The target was an archaeal ThiS family protein: MEIKVHYDFTQQELTGEMDIVELLEGSKLKELLQLIDAKIVKAGEDKNIDTTYKTTLVSGQLNGCVVFINGAAPEKLLEQELHDGDNIEFVYGFCGG

The starting antibody Fv, numbered sequentially along each chain, was: VH: EVQLVQSGAEVKKPGESLKISCKGSGYDIIFSLIGWVRQMPGKGLEWMGIIYLFLEMSRYSPSFQGQVTISADKSITTAYLQWSSLKASDTAMYYCARGGSRRDEGYGHWGQGTLVTVSS VL: DIVMTQTPLSSPVTLGQPASISCRSSQSLLGSSGTNDLYWLQQRPGQPPRLLIYEASNRFSGVPDRFSGSGAGTDFTLKISRVEAEDVGVYYCMQSSPKQTTFGGGTKVEIK

The predicted pose of the binder on its target:
Amino acid sequence: MEIKVHYDFTQQELTGEMDIVELLEGSKLKELLQLIDAKIVKAGEDKNIDTTYKTTLVSGQLNGCVVFINGAAPEKLLEQELHDGDNIEFVYGFCGG
Amino acid sequence: EVQLVQSGAEVKKPGESLKISCKGSGYDIIFSLIGWVRQMPGKGLEWMGIIYLFLEMSRYSPSFQGQVTISADKSITTAYLQWSSLKASDTAMYYCARGGSRRDEGYGHWGQGTLVTVSS
Amino acid sequence: DIVMTQTPLSSPVTLGQPASISCRSSQSLLGSSGTNDLYWLQQRPGQPPRLLIYEASNRFSGVPDRFSGSGAGTDFTLKISRVEAEDVGVYYCMQSSPKQTTFGGGTKVEIK
Repeated sequence: MEIKVHYDFTQQELTGEMDIVELLEGSKLKELLQLIDAKIVKAGEDKNIDTTYKTTLVSGQLNGCVVFINGAAPEKLLEQELHDGDNIEFVYGFCGG
Repeated sequence: EVQLVQSGAEVKKPGESLKISCKGSGYDIIFSLIGWVRQMPGKGLEWMGIIYLFLEMSRYSPSFQGQVTISADKSITTAYLQWSSLKASDTAMYYCARGGSRRDEGYGHWGQGTLVTVSS
Repeated sequence: DIVMTQTPLSSPVTLGQPASISCRSSQSLLGSSGTNDLYWLQQRPGQPPRLLIYEASNRFSGVPDRFSGSGAGTDFTLKISRVEAEDVGVYYCMQSSPKQTTFGGGTKVEIK
């Protein structure tokens, strides 16, 4: 399934404004965030940029980052199941912290 | 320059276990989906399932659910296909492929195949 | 489950003549992005499958322009404009949906 991701301004030098992320059907918000954070860390390593305040999770929990799924907060938080074509938005604040 | 290299041919007896591998290499290979495909002698292609290397999460074709185990070791970018108890009907060629639906990335890279022969 | 039906099962072709292979899906392959999630694979004798066409009509890198794909929704066609000796093999259509991947039964192209 394909998930549309709209990054917060603080992430965009590593990610651009948006991305389309492929996941297996039945994946949850936590799996998407783990994948996104791994990509952010790798891009930061490639560019020699500190990613401490650009990732979404710390120790498996949201790190001050605000997440919307299709304009709404996830009712089940990290356990929220995603669907093909979902729009994810990270909102200005402290993704990572 | 994605490459998928599979483990060598296997000759086994019914009831034995087996784990075959598909090692991926290339830039960003860790973020790839790896699919497993069976081809029985003289037959067509059958999709068995797929695994996301980074997440180590797998999905199975209904026909293969409970028949095999698909797993990965992301630290060495390797996917596995595993049987706990082989049957003669498991005799086939097994391919791995870089799967998914992402544009020109899906199924553009295939392993060389692993021939598994199960006979008394 | 999406069933993929290929015709013909066998296509003996005179060298230099065209070949045409049909694939029908039990459900529309039009994805949410507006593209058809249909692929064509070639398997030469003794070799692994090779991607020819993705998204119904796009040639994969290194694929000769004598191969073309067309169609939308449930009906798709692979054409080889002039069959060469190296084109002998089995051709598969394939769909990849969020739930699973399925293959057509294959079409054997051979020189008569």

All structures and binding outcomes described here were computed predictions, not experimental measurements.

In trial 1, heavy-chain L55→Y ranked far worse than the starting design, which remained the template. The leucine, in CDR-H2, had rested against target E31. With tyrosine the antibody could not be placed reliably on the target, possibly because the larger ring did not fit.

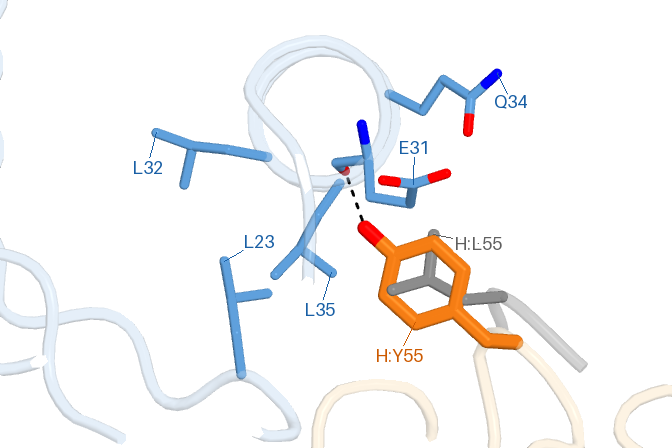
Heavy-chain L55→Y is shown with the old side chain gray, the new one orange, and target L23, E31, L32, Q34 and L35 blue. Here and below, any dashes link polar atoms that lie close in one sampled model; only those that persist from model to model count as bonds in the text.

Trial 2, heavy-chain F31→L, was predicted to diminish binding greatly. This CDR-H1 phenylalanine had lain across the helical target residues L35, A38, K39 and K42, whereas the variant gave no dependable complex. Leucine is also hydrophobic, so the ring's breadth probably mattered.

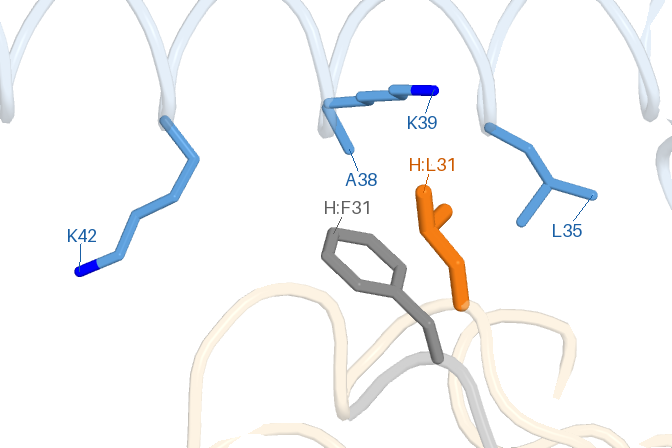
Heavy-chain F31→L is shown with target L35, A38, K39 and K42.

Light-chain D37→R, in trial 3, ranked better and entered the template. The CDR-L1 aspartate had made no lasting target contact, but arginine formed salt bridges with target E2 and D84. Heavy-chain S101 also gained a hydrogen bond to target E2, while heavy-chain D28 lost its salt bridge with target K42. A long, positive side chain apparently suited this acidic patch.

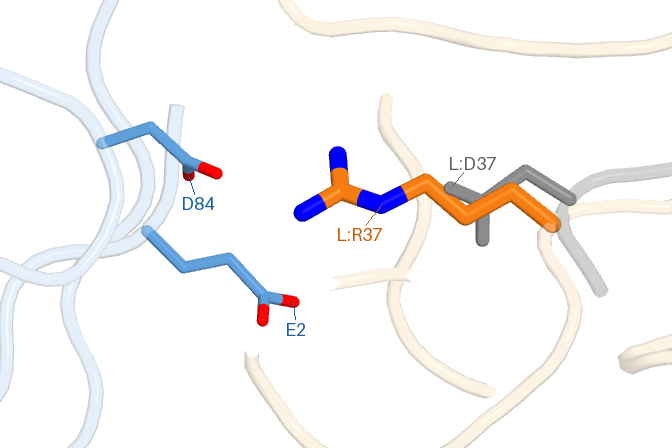
Light-chain D37→R is shown with target E2 and D84.

Trial 4 introduced light-chain S33→F, which was predicted to boost binding and was carried forward. Where the CDR-L1 serine had only grazed target E2, phenylalanine covered target E2, I3, K4, I20 and G85. Burying this surface, made mostly of strands, probably outweighed the loss of the hydrogen bond between heavy-chain S101 and target E2.

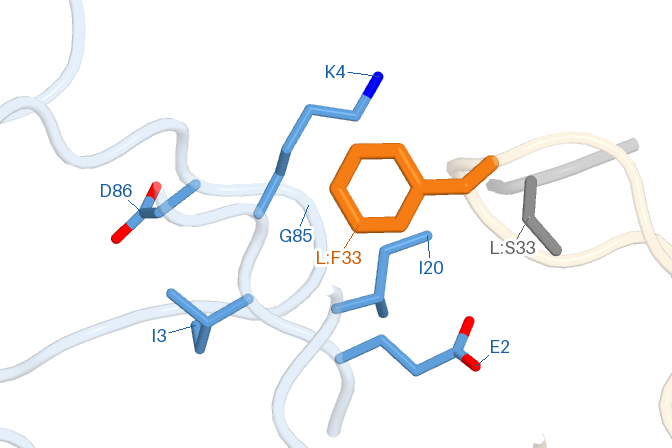
Light-chain S33→F is shown with target E2, I3, K4, I20 and G85.

Trial 5 combined heavy-chain D28→K with light-chain F33→L and K99→V, and was far inferior by the score. Heavy-chain D28 had paired with target K42 again in the current template, and reversing its charge removed that salt bridge. Heavy-chain Y27 also lost its packing there. Light-chain L33 reached only target E2 and I20, and light-chain V99 scarcely met target E25, against which the lysine had lain. Any of these losses could have contributed, and none of the substitutions was kept.

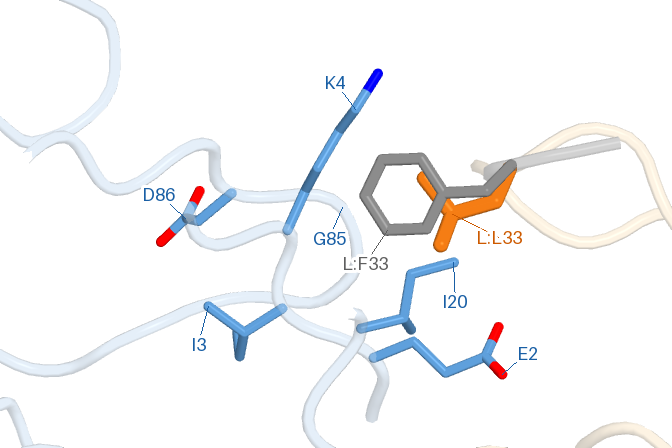
Light-chain F33→L is shown with target E2, I3, K4, I20 and G85.

In trial 6, heavy-chain M57→D and R103→S with light-chain F33→S ranked worse than the template. Heavy-chain M57 had leaned on target E31, whereas aspartate, perhaps repelled by that glutamate, only brushed target L24 and S27. The light-chain serine offered a hydrogen bond to target E2 in place of the ring's broad packing. Heavy-chain position 103 held no stable contact in either form. The lost packing was a plausible cause, but could not be apportioned between the sites.

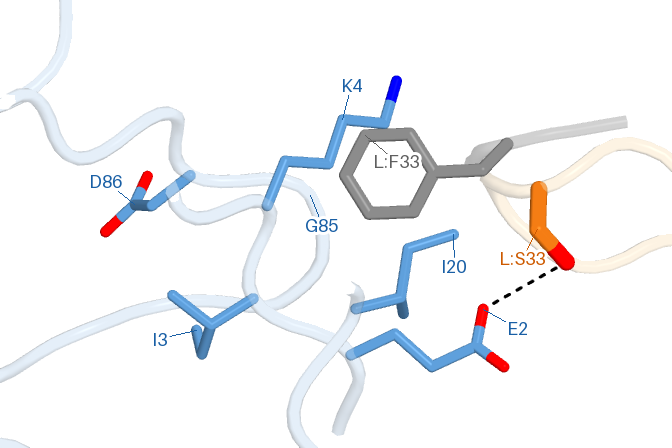
Light-chain F33→S is shown with target E2, I3, K4, I20 and G85.

Trial 7 tested heavy-chain R103→S alone, which ranked about level with the template and was not adopted. Neither side chain at this CDR-H3 position engaged the target consistently. The decline in trial 6 therefore probably came from one or both of its other substitutions.

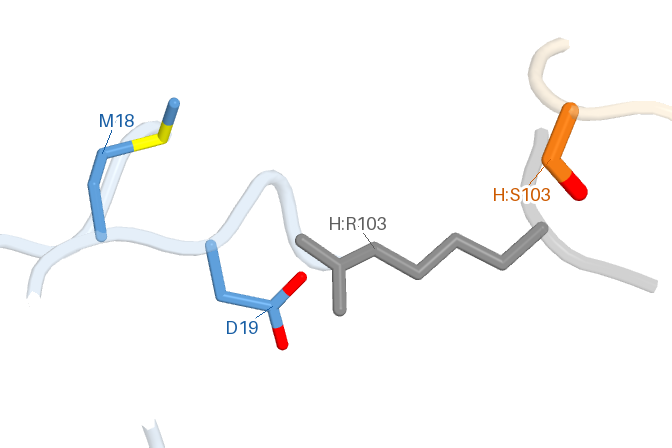
Heavy-chain R103→S is shown with target M18 and D19.

Light-chain F33→H, in trial 8, was inferior by the score. Histidine retained target E2 and I20 but lost I3, K4 and G85. Hydrogen bonds from heavy-chain S101 to target E2 and from heavy-chain R102 to the backbone of target I20 did not compensate. The site seemed to prefer a large, nonpolar ring to a smaller, polar one, and phenylalanine stayed.

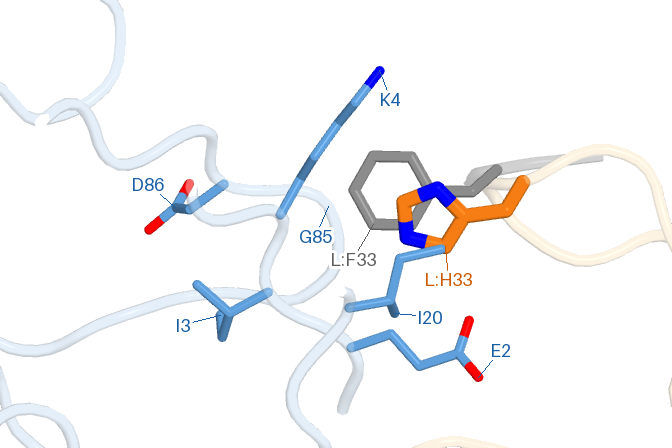
Light-chain F33→H is shown with target E2, I3, K4, I20 and G85.

With heavy-chain F54→G, trial 9 ranked far worse. The CDR-H2 ring had sat against target Q34, L35 and A38, and without it the modelled binding position became uncertain. Glycine left no side chain to cover this helical surface and may also have loosened the loop.

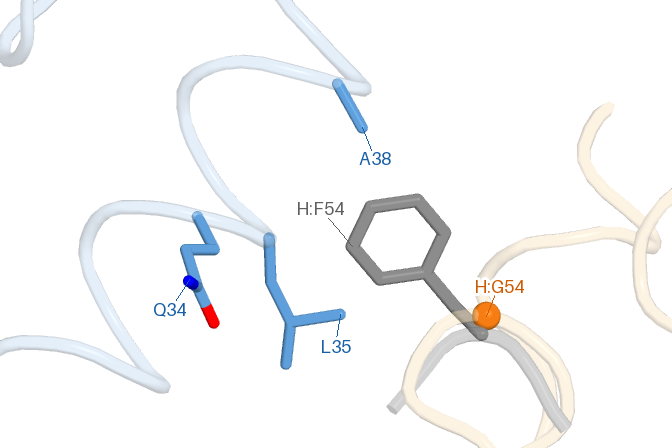
Heavy-chain F54→G is shown with target Q34, L35 and A38.

In trial 10, heavy-chain L33→N was predicted to diminish binding. The CDR-H1 leucine had fitted against target E22 and L24, while asparagine made only glancing contact with E22. Heavy-chain Y52 shifted from target L35 toward E22, L24 and the backbone of L23, and heavy-chain R102 lost its packing against target I20. A polar amide was probably a poor partner for the target's L24, and the template kept its leucine.

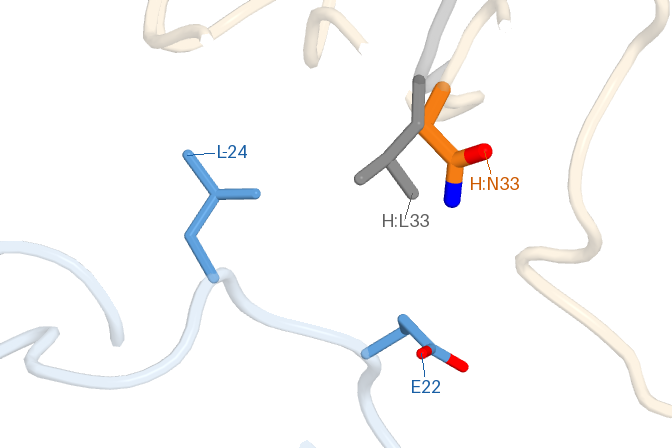
Heavy-chain L33→N is shown with target E22 and L24.

Trial 11 brought together heavy-chain Y52→D, S101→R and R103→S, and the variant, superior by the score, became the template. Heavy-chain Y52 had contacted target L23 and L35. The aspartate instead lay against target L24, as heavy-chain I50 now did too, so a smaller residue may have let CDR-H2 settle closer there. Heavy-chain R101 hydrogen-bonded to the backbone of target E22, a residue the serine had hardly reached, and position 103 still had no regular partner. This trial alone could not assign the gain to one substitution.

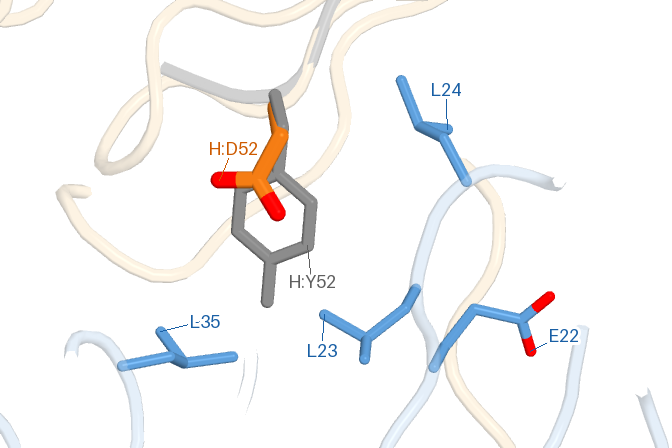
Heavy-chain Y52→D is shown with target E22, L23, L24 and L35.

Light-chain F33→D, R37→S and P98→G, combined in trial 12, ranked worse and were dropped. Aspartate replaced the ring's packing with a negative charge close to target E2, and serine lost the salt bridges to target E2 and D84. The CDR-L3 proline had rested on target M1 and D84, whereas glycine only skimmed target E25. Although heavy-chain D28 regained its salt bridge with target K42, repulsion and lost contacts probably dominated.

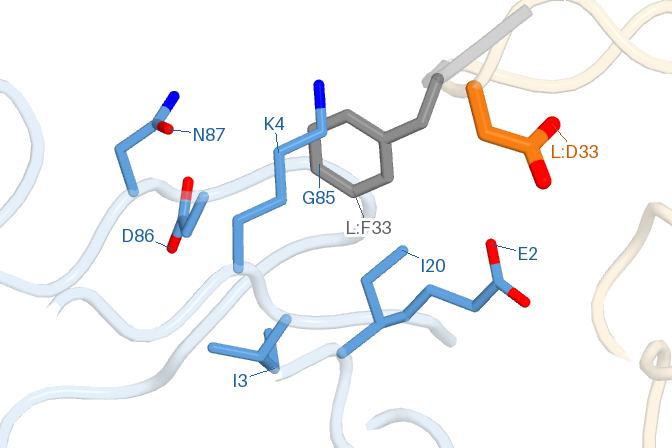
Light-chain F33→D is shown with target E2, I3, K4, I20 and G85.

Trial 13, comprising heavy-chain S58→T, G99→K and D104→P, left predicted binding essentially unchanged, and the template stood. Unlike glycine, the CDR-H3 lysine formed a salt bridge with target E22. Heavy-chain position 58 stayed at the fringe of target L24, and position 104 remained without a lasting contact. Heavy-chain M57 gained contact with target S27, and heavy-chain R101 with target V21 and the E22 backbone. The added contacts did not explain the flat result.

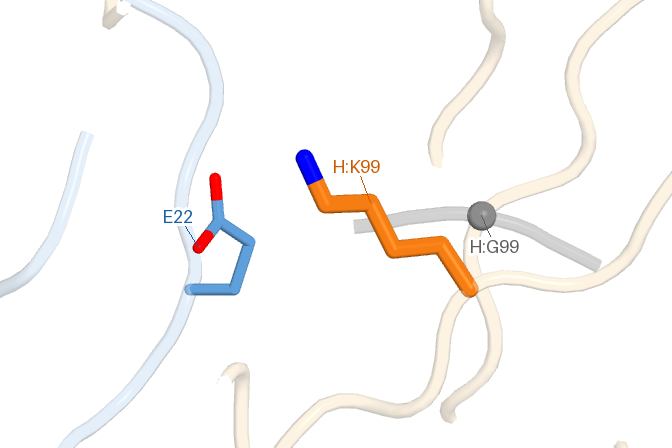
Heavy-chain G99→K is shown with target E22.

In trial 14, the reversion heavy-chain R101→S ranked about the same, and arginine was retained. Serine exchanged the arginine's bond to the target E22 backbone for hydrogen bonds to target E2 and E22. Together with trial 7, this suggested that heavy-chain Y52→D was the main contributor in trial 11, although it had not been tested alone.

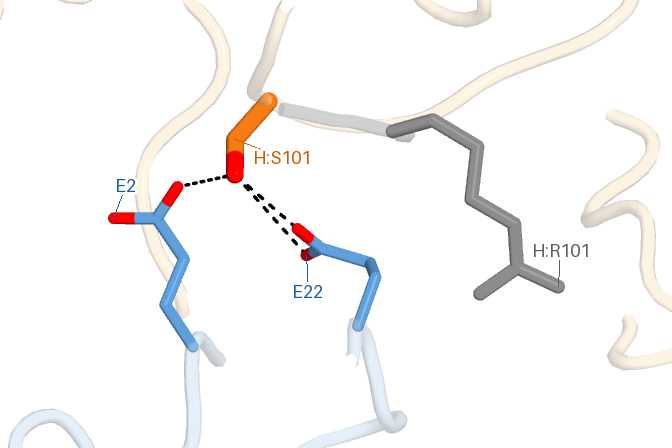
Heavy-chain R101→S is shown with target E2 and E22, the old binder laid onto the new pose.

Heavy-chain G99→K by itself, in trial 15, was comparable by the score and was not kept. Lysine again paired with target E22 where glycine had offered no contact, and heavy-chain R101 gained a backbone hydrogen bond with target E22 and packing against target L35. The cost of stripping water from the charged groups may have offset their attraction.

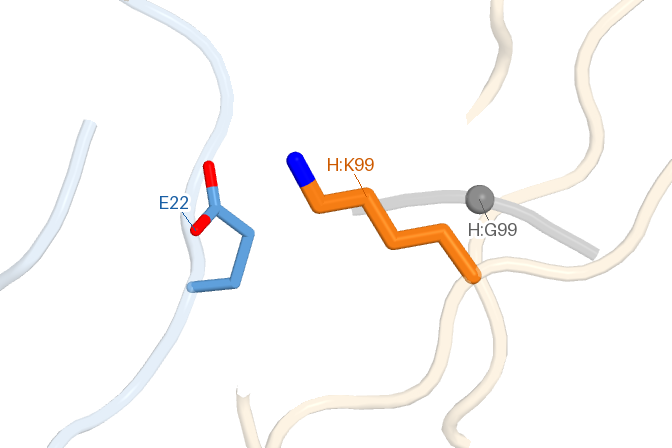
Heavy-chain G99→K is shown with target E22.

Trial 16 combined heavy-chain I30→L, M57→L and E105→Y, and ranked worse. Heavy-chain L57 lay against target E31 as methionine had, and the other two positions lacked stable target contacts before and after. The contacts did not account for the decline.

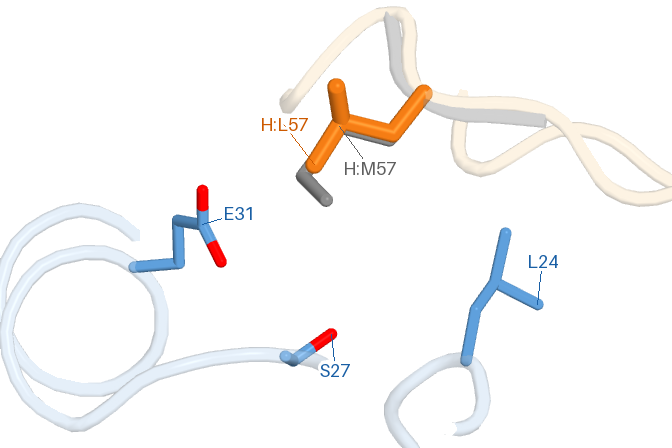
Heavy-chain M57→L is shown with target L24, S27 and E31.

The best design was the template from trial 11, which ranked far better than the start and had a confidently predicted interface. It carried light-chain S33→F and D37→R with heavy-chain Y52→D, S101→R and R103→S: VH: EVQLVQSGAEVKKPGESLKISCKGSGYDIIFSLIGWVRQMPGKGLEWMGIIDLFLEMSRYSPSFQGQVTISADKSITTAYLQWSSLKASDTAMYYCARGGRRSDEGYGHWGQGTLVTVSS VL: DIVMTQTPLSSPVTLGQPASISCRSSQSLLGSFGTNRLYWLQQRPGQPPRLLIYEASNRFSGVPDRFSGSGAGTDFTLKISRVEAEDVGVYYCMQSSPKQTTFGGGTKVEIK

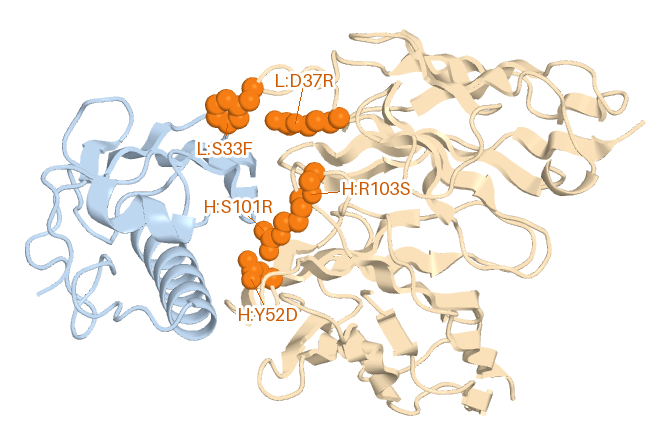
The final complex is shown with the target pale blue, the binder pale orange and the side chains that differ from the start as orange spheres.

Overall, the predictions favored phenylalanines at heavy-chain 31 and 54 against the helical surface around target L35 and A38, and another at light-chain 33 over target E2 to K4 and I20. They also favored arginine at light-chain 37 beside target E2 and D84, aliphatic leucines at heavy-chain 33 and 55, and, less certainly, a short side chain such as aspartate at heavy-chain 52 and methionine at 57. An added salt bridge to target E22 brought no predicted benefit. The changes to avoid were shrinking the three phenylalanines, placing a bulky ring at heavy-chain 55 or a polar residue at heavy-chain 33, and putting negative charge near target E2 and D84.